Nanobody design against a PTS EIIA type-2 domain

Target, from a Leptotrichiaceae PTS EIIA type-2 domain-containing protein: MFQKEDIYLDVDAKNYIELFEKMAKVFKEKRYVKETYLKSVLEREKKYPTGFEFDGYNIGLPHTDAEHISVQKIILIRLKNEIEYREVVTNKKIPIKIFIMLLIKNGEDQTTILGKLIEIIGEKEFYRKVSEAKKVEDLKELYE

Starting binder, a 112-residue nanobody: EVQLVESGGGLVQAGGSLRLSCVASGIVPGLYMMAWYRQPPGNERDWVATIVGRNTKYADSVKGRFTVSRDNAKNTLYLQMNSLEPEDTATYYCWDIFLGIWGQGTLVTVSS

This is the structural model for those sequences.
């Protein structure tokens, strides 16, 4: 599901705009996304927030339309500090420290991948392991 | 192309029950990240329920009365509505969170 190089720990960002700008620069350099990606994901998040509350933890799932994606990737990000984010349906303010940025192209295989991802992140053990990791290698089971 | 079609709306007396369906069509079924909204006459669209994987959430106004569920084999999302009140009168919409698409809606009228 994940690749080692697509896991980022202790990213410094004080709001989601800064986070998206930093990560879009990385994705552009790696040729994962098109020039239109940053503007699109910022607009999508503003209109339809992607903060998800689970039982005792929150995860952000920023994504945009497949037309802005060049290479399908699931990007795991843990920030240094929680930032203010918006809950998907209520738009209420929630703190989020762990984000999964979805670079997904359309197709039936991609729908299956989304289903598997939702099952993984819905488990408290996933969140605990990502929260407690000291280095990317502590998350070896996510990328092997 | 994915389309969402709601059904099951109608006229019901207060205290009654209805089950709404939202059928996803097209080549990309999933229903993993879905919500129900409702729009009362002359008002804005209000959130009702969310289902993300196995995690369900409900607006305070419907907790204990409404249940969201999913049947992946039928590509169908359900909203079971019990103990209906006149204030539940609205057009009900399903929404696919990931795709950002809405159904066309189904009207529920609860008479006193």
């Amino acid at each position: 599901m994940f690749q080692k190089e697509d896991i980022y720990l202790d990213v410094d960002a004080k709001n989601y705009i800064e986070l998206f700008e930093k990560m879009a620069k990385v994705f552009k350099e790696k040729r994962y996304v098109k020039e239109t990606y940053l503007k699109s994901v910022l607009e999508r998040e503003k209109k339809y927030p992607t903060g998800f509350e689970f039982d005792g933890y929150n995860i952000g799932l920023p994504h945009t339309d497949a037309e802005h994606i060049s290479v399908q990737k699931i990007i795991l990000i843990r920030l240094k500090n929680e930032i203010e984010y918006r809950e998907v349906v209520t738009n209420k303010k929630i703190p989020i420290k762990i984000f999964i940025m979805l670079l997904i192209k359309n197709g039936e295989d991609q729908t299956t991948i989304l289903g598997k991802l939702i099952e993984i992140i819905g488990e408290k053990e996933f969140y605990r392991k990502v929260s407690e990791a000291k280095k990317v290698e502590d998350l070896k089971e996510l990328y092997e | 192309e994915v389309q969402l079609v709601e059904s099951g709306g109608g006229l019901v007396q207060a205290g009654g029950s209805l089950r709404l369906s939202c059928v996803a069509s097209g080549i990309v079924p999933g229903l993993y990240m879905m919500a129900w909204y409702r729009q009362p006459p002359g008002n804005e669209r209000d959130w009702v329920a969310t289902i993300v994987g196995r995690n369900t959430k409900y607006a305070d106004s419907v907790k204990g009365r409404f249940t969201v569920s999913r049947d992946n084999a039928k590509n169908t999302l359900y909203l079971q509505m019990n103990s209906l009140e006149p204030e539940d009168t609205a057009t009900y919409y399903c929404w696919d969170i990931f795709l950002g698409i809405w159904g066309q809606g189904t009207l529920v009228t609860v008479s006193s």

The target site combines hydrophobic residues, including Phe52, Phe54, Val88, Val89, Leu102, Leu114 and Ile118, with polar ones such as Arg44, Glu53, His63, Glu87, Gln110 and Thr111. The binder meets it with all three CDR loops and part of the framework. Numbering is sequential along each chain, not by an antibody scheme.

All structures and binding effects here are computed, not measured. Each mutant is built on, and compared with, the best design so far, called the reference.

1. If the binder takes on P29S and F98Y, its predicted engagement with the target is enhanced. In CDR1, Pro29 grazes target Thr111, while Ser29 also brushes Gln110 and Leu114. In CDR3, Tyr98 keeps the backbone hydrogen bonds to target Arg44 and His63 and most of the packing, but loses Ile104. These small shifts do not clearly explain the gain. Both edits are carried forward.

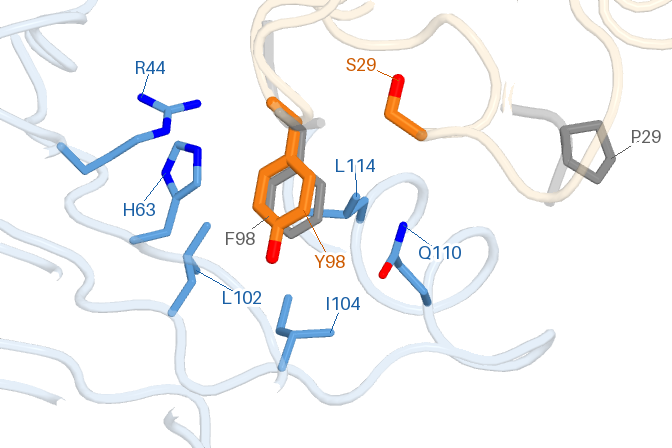
F98Y and P29S (old side chains gray, new orange) with target residues in blue, including His63, Leu102 and Leu114. These views use one predicted model apiece and draw its polar contacts as dashes; only those that persist from model to model count as bonds in the text.

2. If V28Y and G100T are tested, the mutant should come out ahead of the reference. CDR1 position 28 trades a backbone hydrogen bond to target Thr111 for light contact with Gln110 and Thr111. In CDR3, Thr100 rests against target Tyr48, which glycine hardly reaches. That packing may help, though neither edit is isolated. Both are kept.

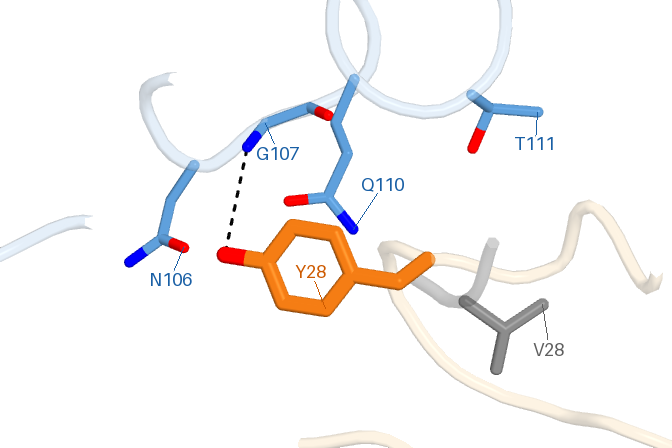
V28Y with target Asn106, Gly107, Gln110 and Thr111.

3. If we introduce G30A and G53S, we see looser predicted binding. Ala30 in CDR1 loses a faint contact with target Thr111, while Ser53 in CDR2 packs against target Ile118 and hydrogen-bonds to Glu119. The added contacts do not account for the decline; one of the loops may need glycine's backbone freedom. Neither edit is kept.

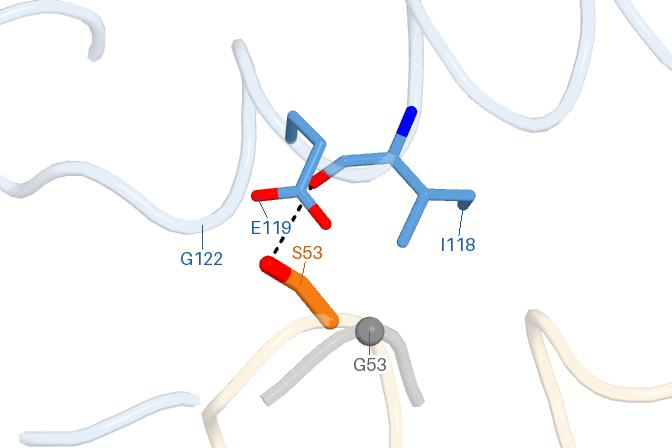
G53S with target Ile118, Glu119 and Gly122.

4. If the binder takes on T56I and L99D, engagement is expected to be preserved. CDR2 position 56 has no lasting target contact as either residue. In CDR3, Asp99 turns leucine's glancing contact with target Gln110 into a hydrogen bond, which may only repay the cost of displacing water. The reference stands.

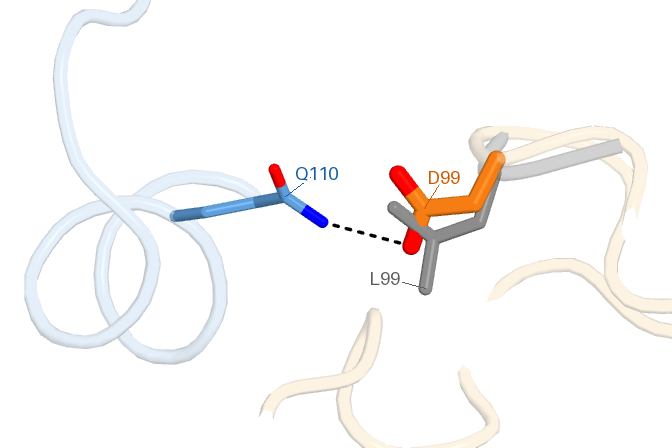
L99D with target Gln110.

5. If L99Y and T100I are tested, the mutant should come out about level with the reference. Binder Tyr99 also hydrogen-bonds to target Gln110, and binder Ile100 extends its packing from target Tyr48 to Arg44. Meanwhile, binder Ile27 leaves target Gly107. The extra CDR3 contacts bring no net advantage, and the edits are dropped.

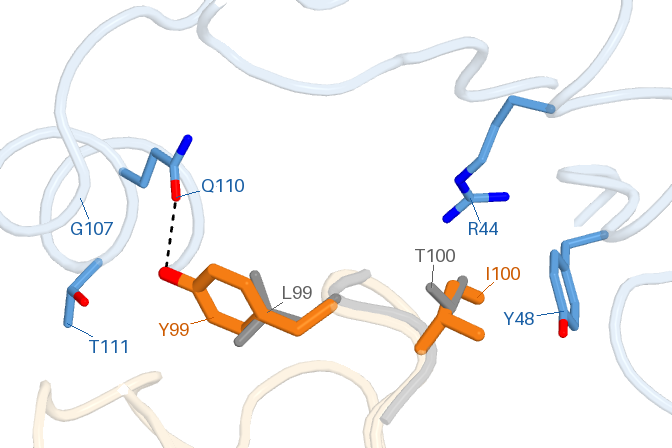
T100I and L99Y with target Arg44, Tyr48 and Gln110.

6. If we introduce Y32T and Y98S, we see far looser predicted binding. Thr32 in CDR1 still lies against target Gly115 and Ile118. Binder Ser98 loses packing with target His63, Leu102 and Gln110, and its backbone hydrogen bond shifts from His63 to Gln110. Removing the ring at 98 is the likelier cause, since serine cannot fill the same space, but Y32T may contribute. Both are discarded.

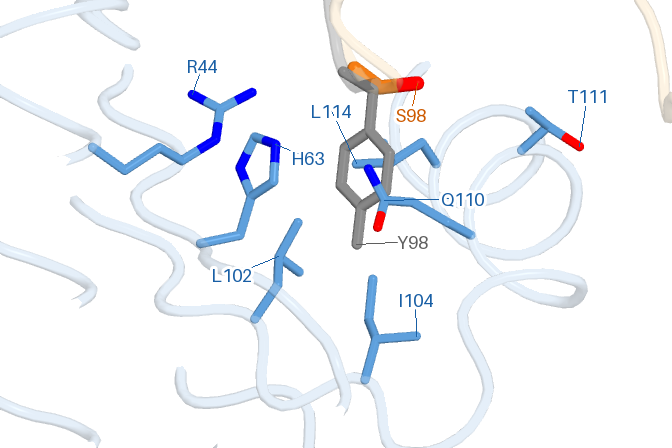
Y98S with target His63, Leu102, Gln110 and Leu114.

7. If the binder takes on T50L and T56I, its modelled engagement is enhanced. In CDR2, Thr50 only skims target Val89, whereas Leu50 packs against both Val88 and Val89, a good chemical match for a longer, nonpolar side chain. Binder Ile56 again makes no steady contact, which points toward Leu50 as the source of the gain. Elsewhere, framework Tyr37 meets target Val89, binder Thr100 replaces Tyr98 in hydrogen-bonding to target Arg44, and Tyr98 reaches target Ile104. Both edits enter the reference.

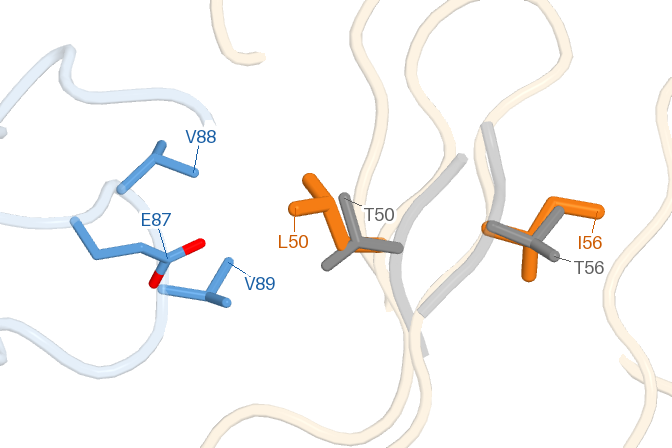
T50L and T56I with target Glu87, Val88 and Val89.

8. If M33L and L50T are tested, the mutant should fall behind the reference. Leu33 in CDR1 keeps methionine's contacts with target Phe52 and Ile118. Restoring binder Thr50 gives up the packing against target Val88 and Val89, and binder Tyr37 also leaves Val89. Uncovering these valines is the probable cost. The reference is unchanged.

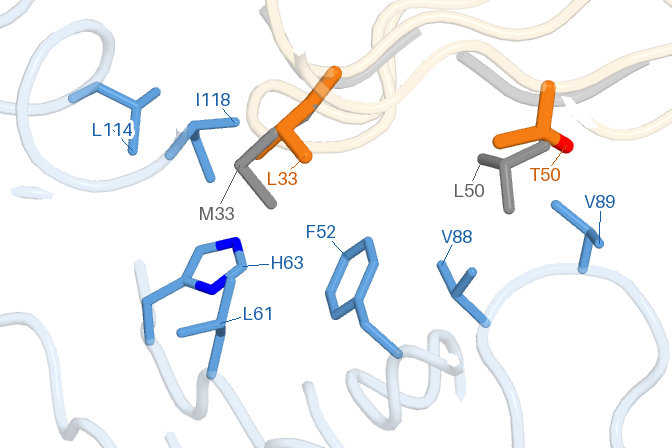
M33L and L50T with target Phe52, Val88, Val89 and Ile118.

9. If we introduce M33V and V52W, computed binding loosens. Binder Val33 retains target Phe52 and Ile118 and adds Leu114. In CDR2, Trp52 adds target Glu53 to valine's contacts with Phe52, Phe54 and Ile118. However, binder Ile97 loses target Phe52, and binder Lys57 ends up near the like-charged target Lys92. The bulky indole may disturb the fit, although the shorter Val33 could also matter. Neither edit is retained.

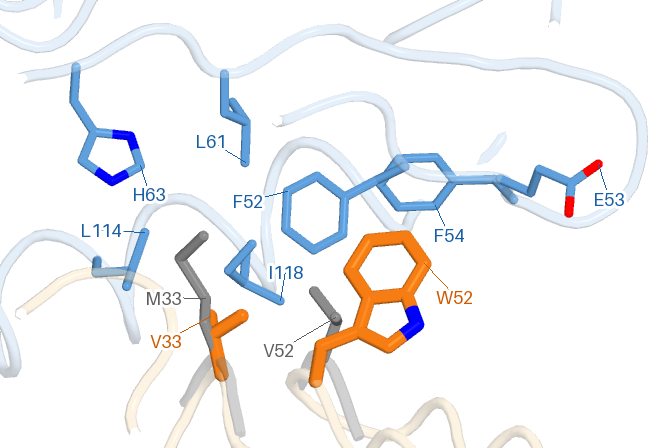
V52W and M33V with target Phe52, Glu53, Phe54 and Ile118.

10. If the binder takes on V52I and I97V, predicted engagement is preserved. Binder Ile52 covers the same target residues as valine. In CDR3, the shorter Val97 loses target Val88 but keeps Phe52 and the backbone hydrogen bond to Arg44. This hydrophobic patch appears to tolerate small aliphatic exchanges. The reference stays.

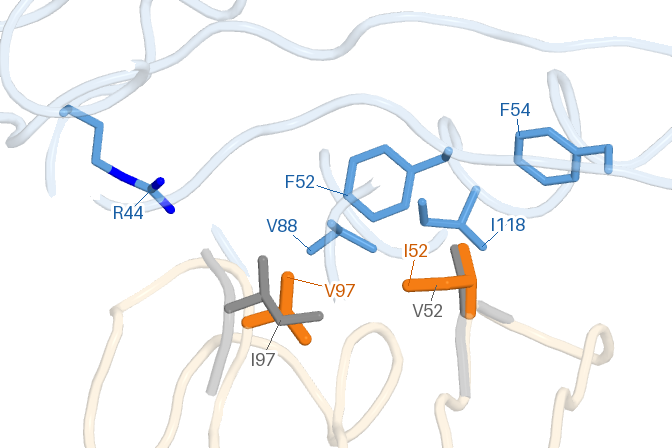
I97V and V52I with target Arg44, Phe52, Phe54, Val88 and Ile118.

11. If I27S and Y28L are tested, the mutant should finish roughly level with the reference. Binder position 27 swaps a faint contact with target Glu108 for one with Thr111. Binder Leu28 brushes only target Thr111, where tyrosine also brushes Gln110. Such marginal contacts plausibly leave little to gain or lose, and the edits are not adopted.

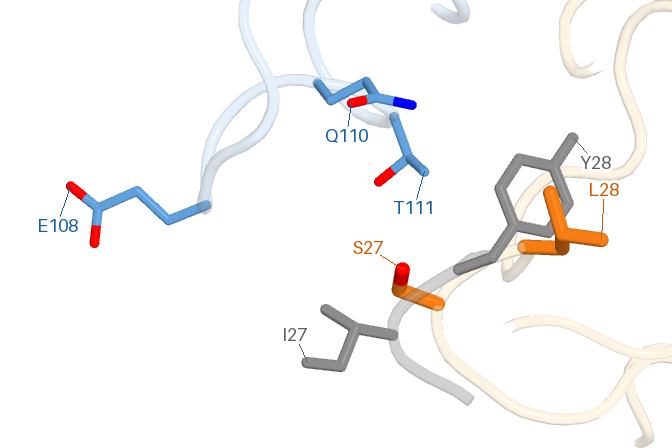
Y28L and I27S with target Glu108, Gln110 and Thr111.

12. If we introduce Y32F and I97W, we see steady predicted binding. Without the hydroxyl, binder Phe32 still covers target Thr111, Leu114 and Gly115. Binder Trp97 holds target Arg44 and Phe52 and exchanges Val88 for Leu61 and Ile118, while binder Met33 shifts from target Phe52 to Leu114. The packing seems redistributed rather than improved, and the reference remains.

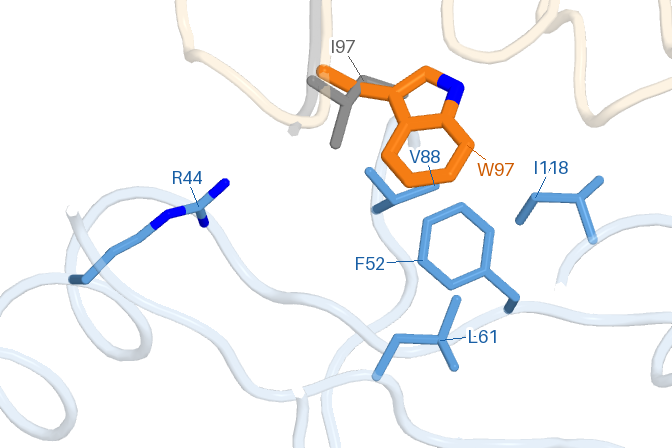
I97W with target Arg44, Phe52, Leu61, Val88 and Ile118.

13. If the binder takes on M33L and L99D, engagement is expected to hold. Binder Leu33 again matches methionine's contacts, and Asp99 loses leucine's light touch on target Gln110. Because M33L is tolerated here, L50T becomes the stronger explanation for the decline in mutant 8. Neither edit is carried forward.

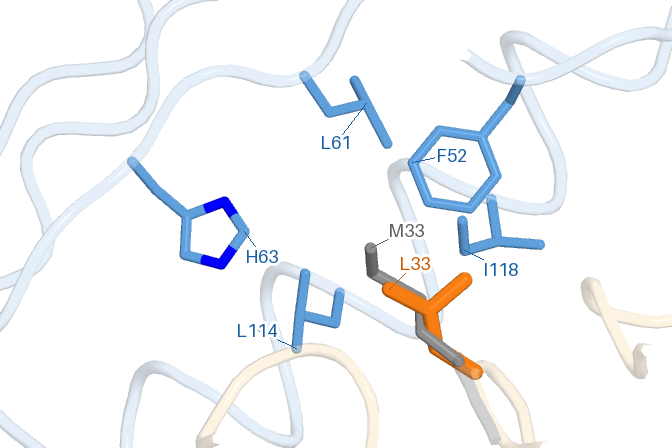
M33L with target Phe52, Leu114 and Ile118.

14. If Y28V and I97F are tested, the mutant should come out behind the reference. Binder Val28 loses a slight contact with target Gln110, and Phe97 keeps all of isoleucine's partners. Nearby, binder Met33 loses target Phe52, and binder Thr100 loses its bond to target Arg44. Both of those losses also occur without penalty in mutant 12, so the contacts leave the cause unresolved. The edits are dropped.

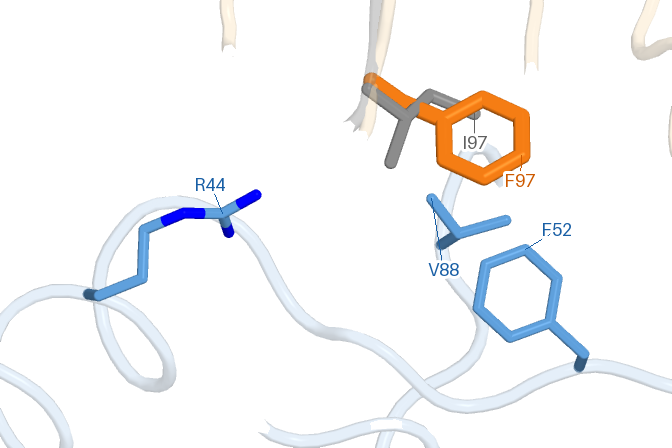
I97F with target Arg44, Phe52 and Val88.

15. If we introduce Y32F and L99F, modelled binding stays steady. This time binder Phe32 keeps only target Gly115, losing Thr111 and Leu114, while binder Phe99 lies more fully against target Gln110 than leucine does. These changes may be minor or may offset each other. The reference stands.

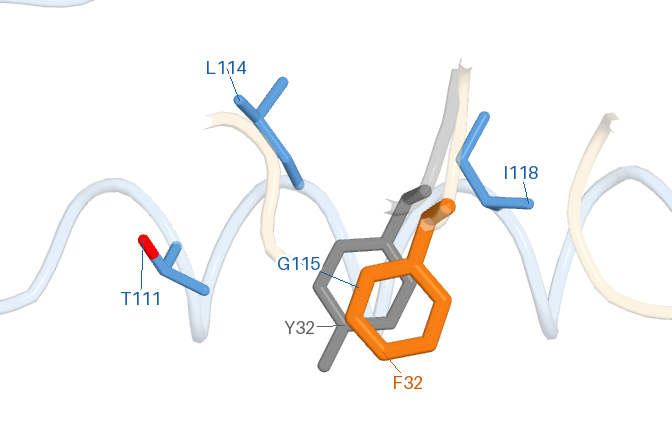
Y32F with target Thr111, Leu114, Gly115 and Ile118.

16. If the binder takes on Y32H and L50F, its predicted engagement is preserved. Binder His32 likewise retains only target Gly115. Binder Phe50 covers target Val88 and Val89 and adds Thr90, but binder Val52 loses target Phe54 and Ile118, and binder Ile97 moves from target Phe52 to Val89. A larger hydrophobic residue at 50 seems acceptable, with no evident benefit. Neither edit is kept.

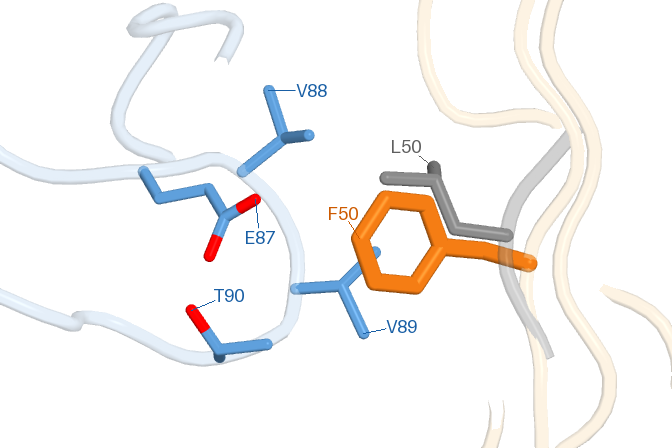
L50F with target Glu87, Val88, Val89 and Thr90.

17. If S29Y and Y98F are tested, the mutant should come out about even with the reference. Binder Tyr29 gives up serine's backbone hydrogen bond to target Thr111, while Phe98 reproduces tyrosine's contacts. The hydroxyl at 98 therefore appears dispensable, and the gain in mutant 1 may owe more to replacing the rigid Pro29. The reference is unchanged.

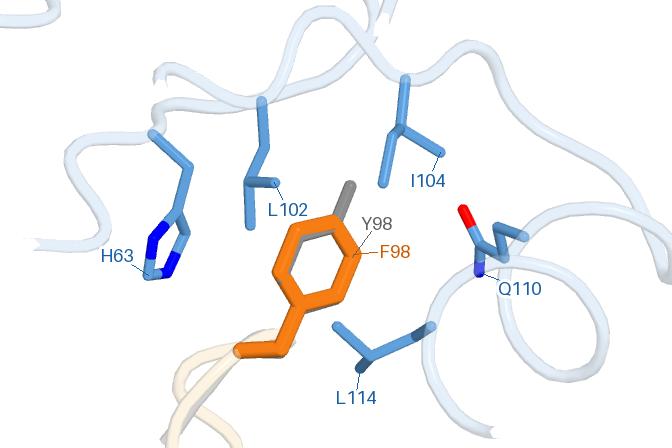
Y98F with target His63, Leu102, Ile104 and Leu114.

The best design overall is mutant 7, which carries V28Y, P29S, T50L, T56I, F98Y and G100T. It is predicted to be far better than the starting binder, and its interface is modelled with confidence.

Final sequence: EVQLVESGGGLVQAGGSLRLSCVASGIYSGLYMMAWYRQPPGNERDWVALIVGRNIKYADSVKGRFTVSRDNAKNTLYLQMNSLEPEDTATYYCWDIYLTIWGQGTLVTVSS

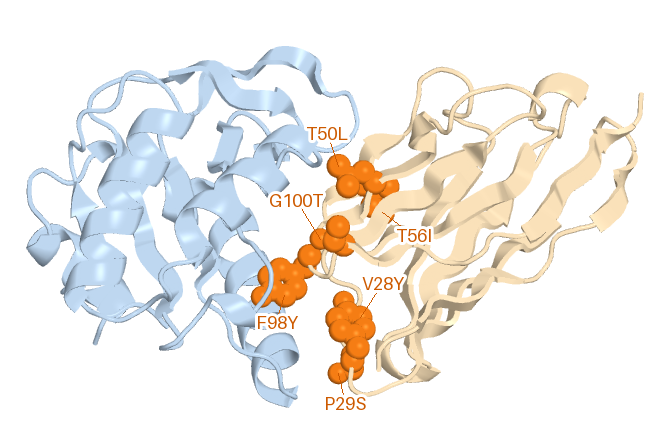
The final complex, with the target pale blue, the binder pale orange and side chains that differ from the start as orange spheres.

The predictions favor a binder that covers this target's hydrophobic surface with well-fitted side chains. Binder position 98 is best served by an aromatic ring, tyrosine or phenylalanine, against target His63, Leu102, Ile104 and Leu114. Position 50 favors leucine or phenylalanine over target Val88 and Val89, alongside framework Tyr37 and Trp47. Around target Phe52 and Ile118, the binder does well with methionine or leucine at 33 and valine or isoleucine at 52 and 97, with tryptophan also tolerated at 97.

The favored design also places Trp95 and Thr100 against target Tyr48 and a ring at 32 against target Gly115. Its Lys57 forms salt bridges with target Glu53 and Glu87, although no edit tests their value. Extra contacts from binder position 99 bring no predicted gain. Because the edits come in pairs, the warnings are inferences: the predictions disfavor serine at 98 and threonine at 50, along with the combinations G30A with G53S, M33V with V52W, and Y28V with I97F.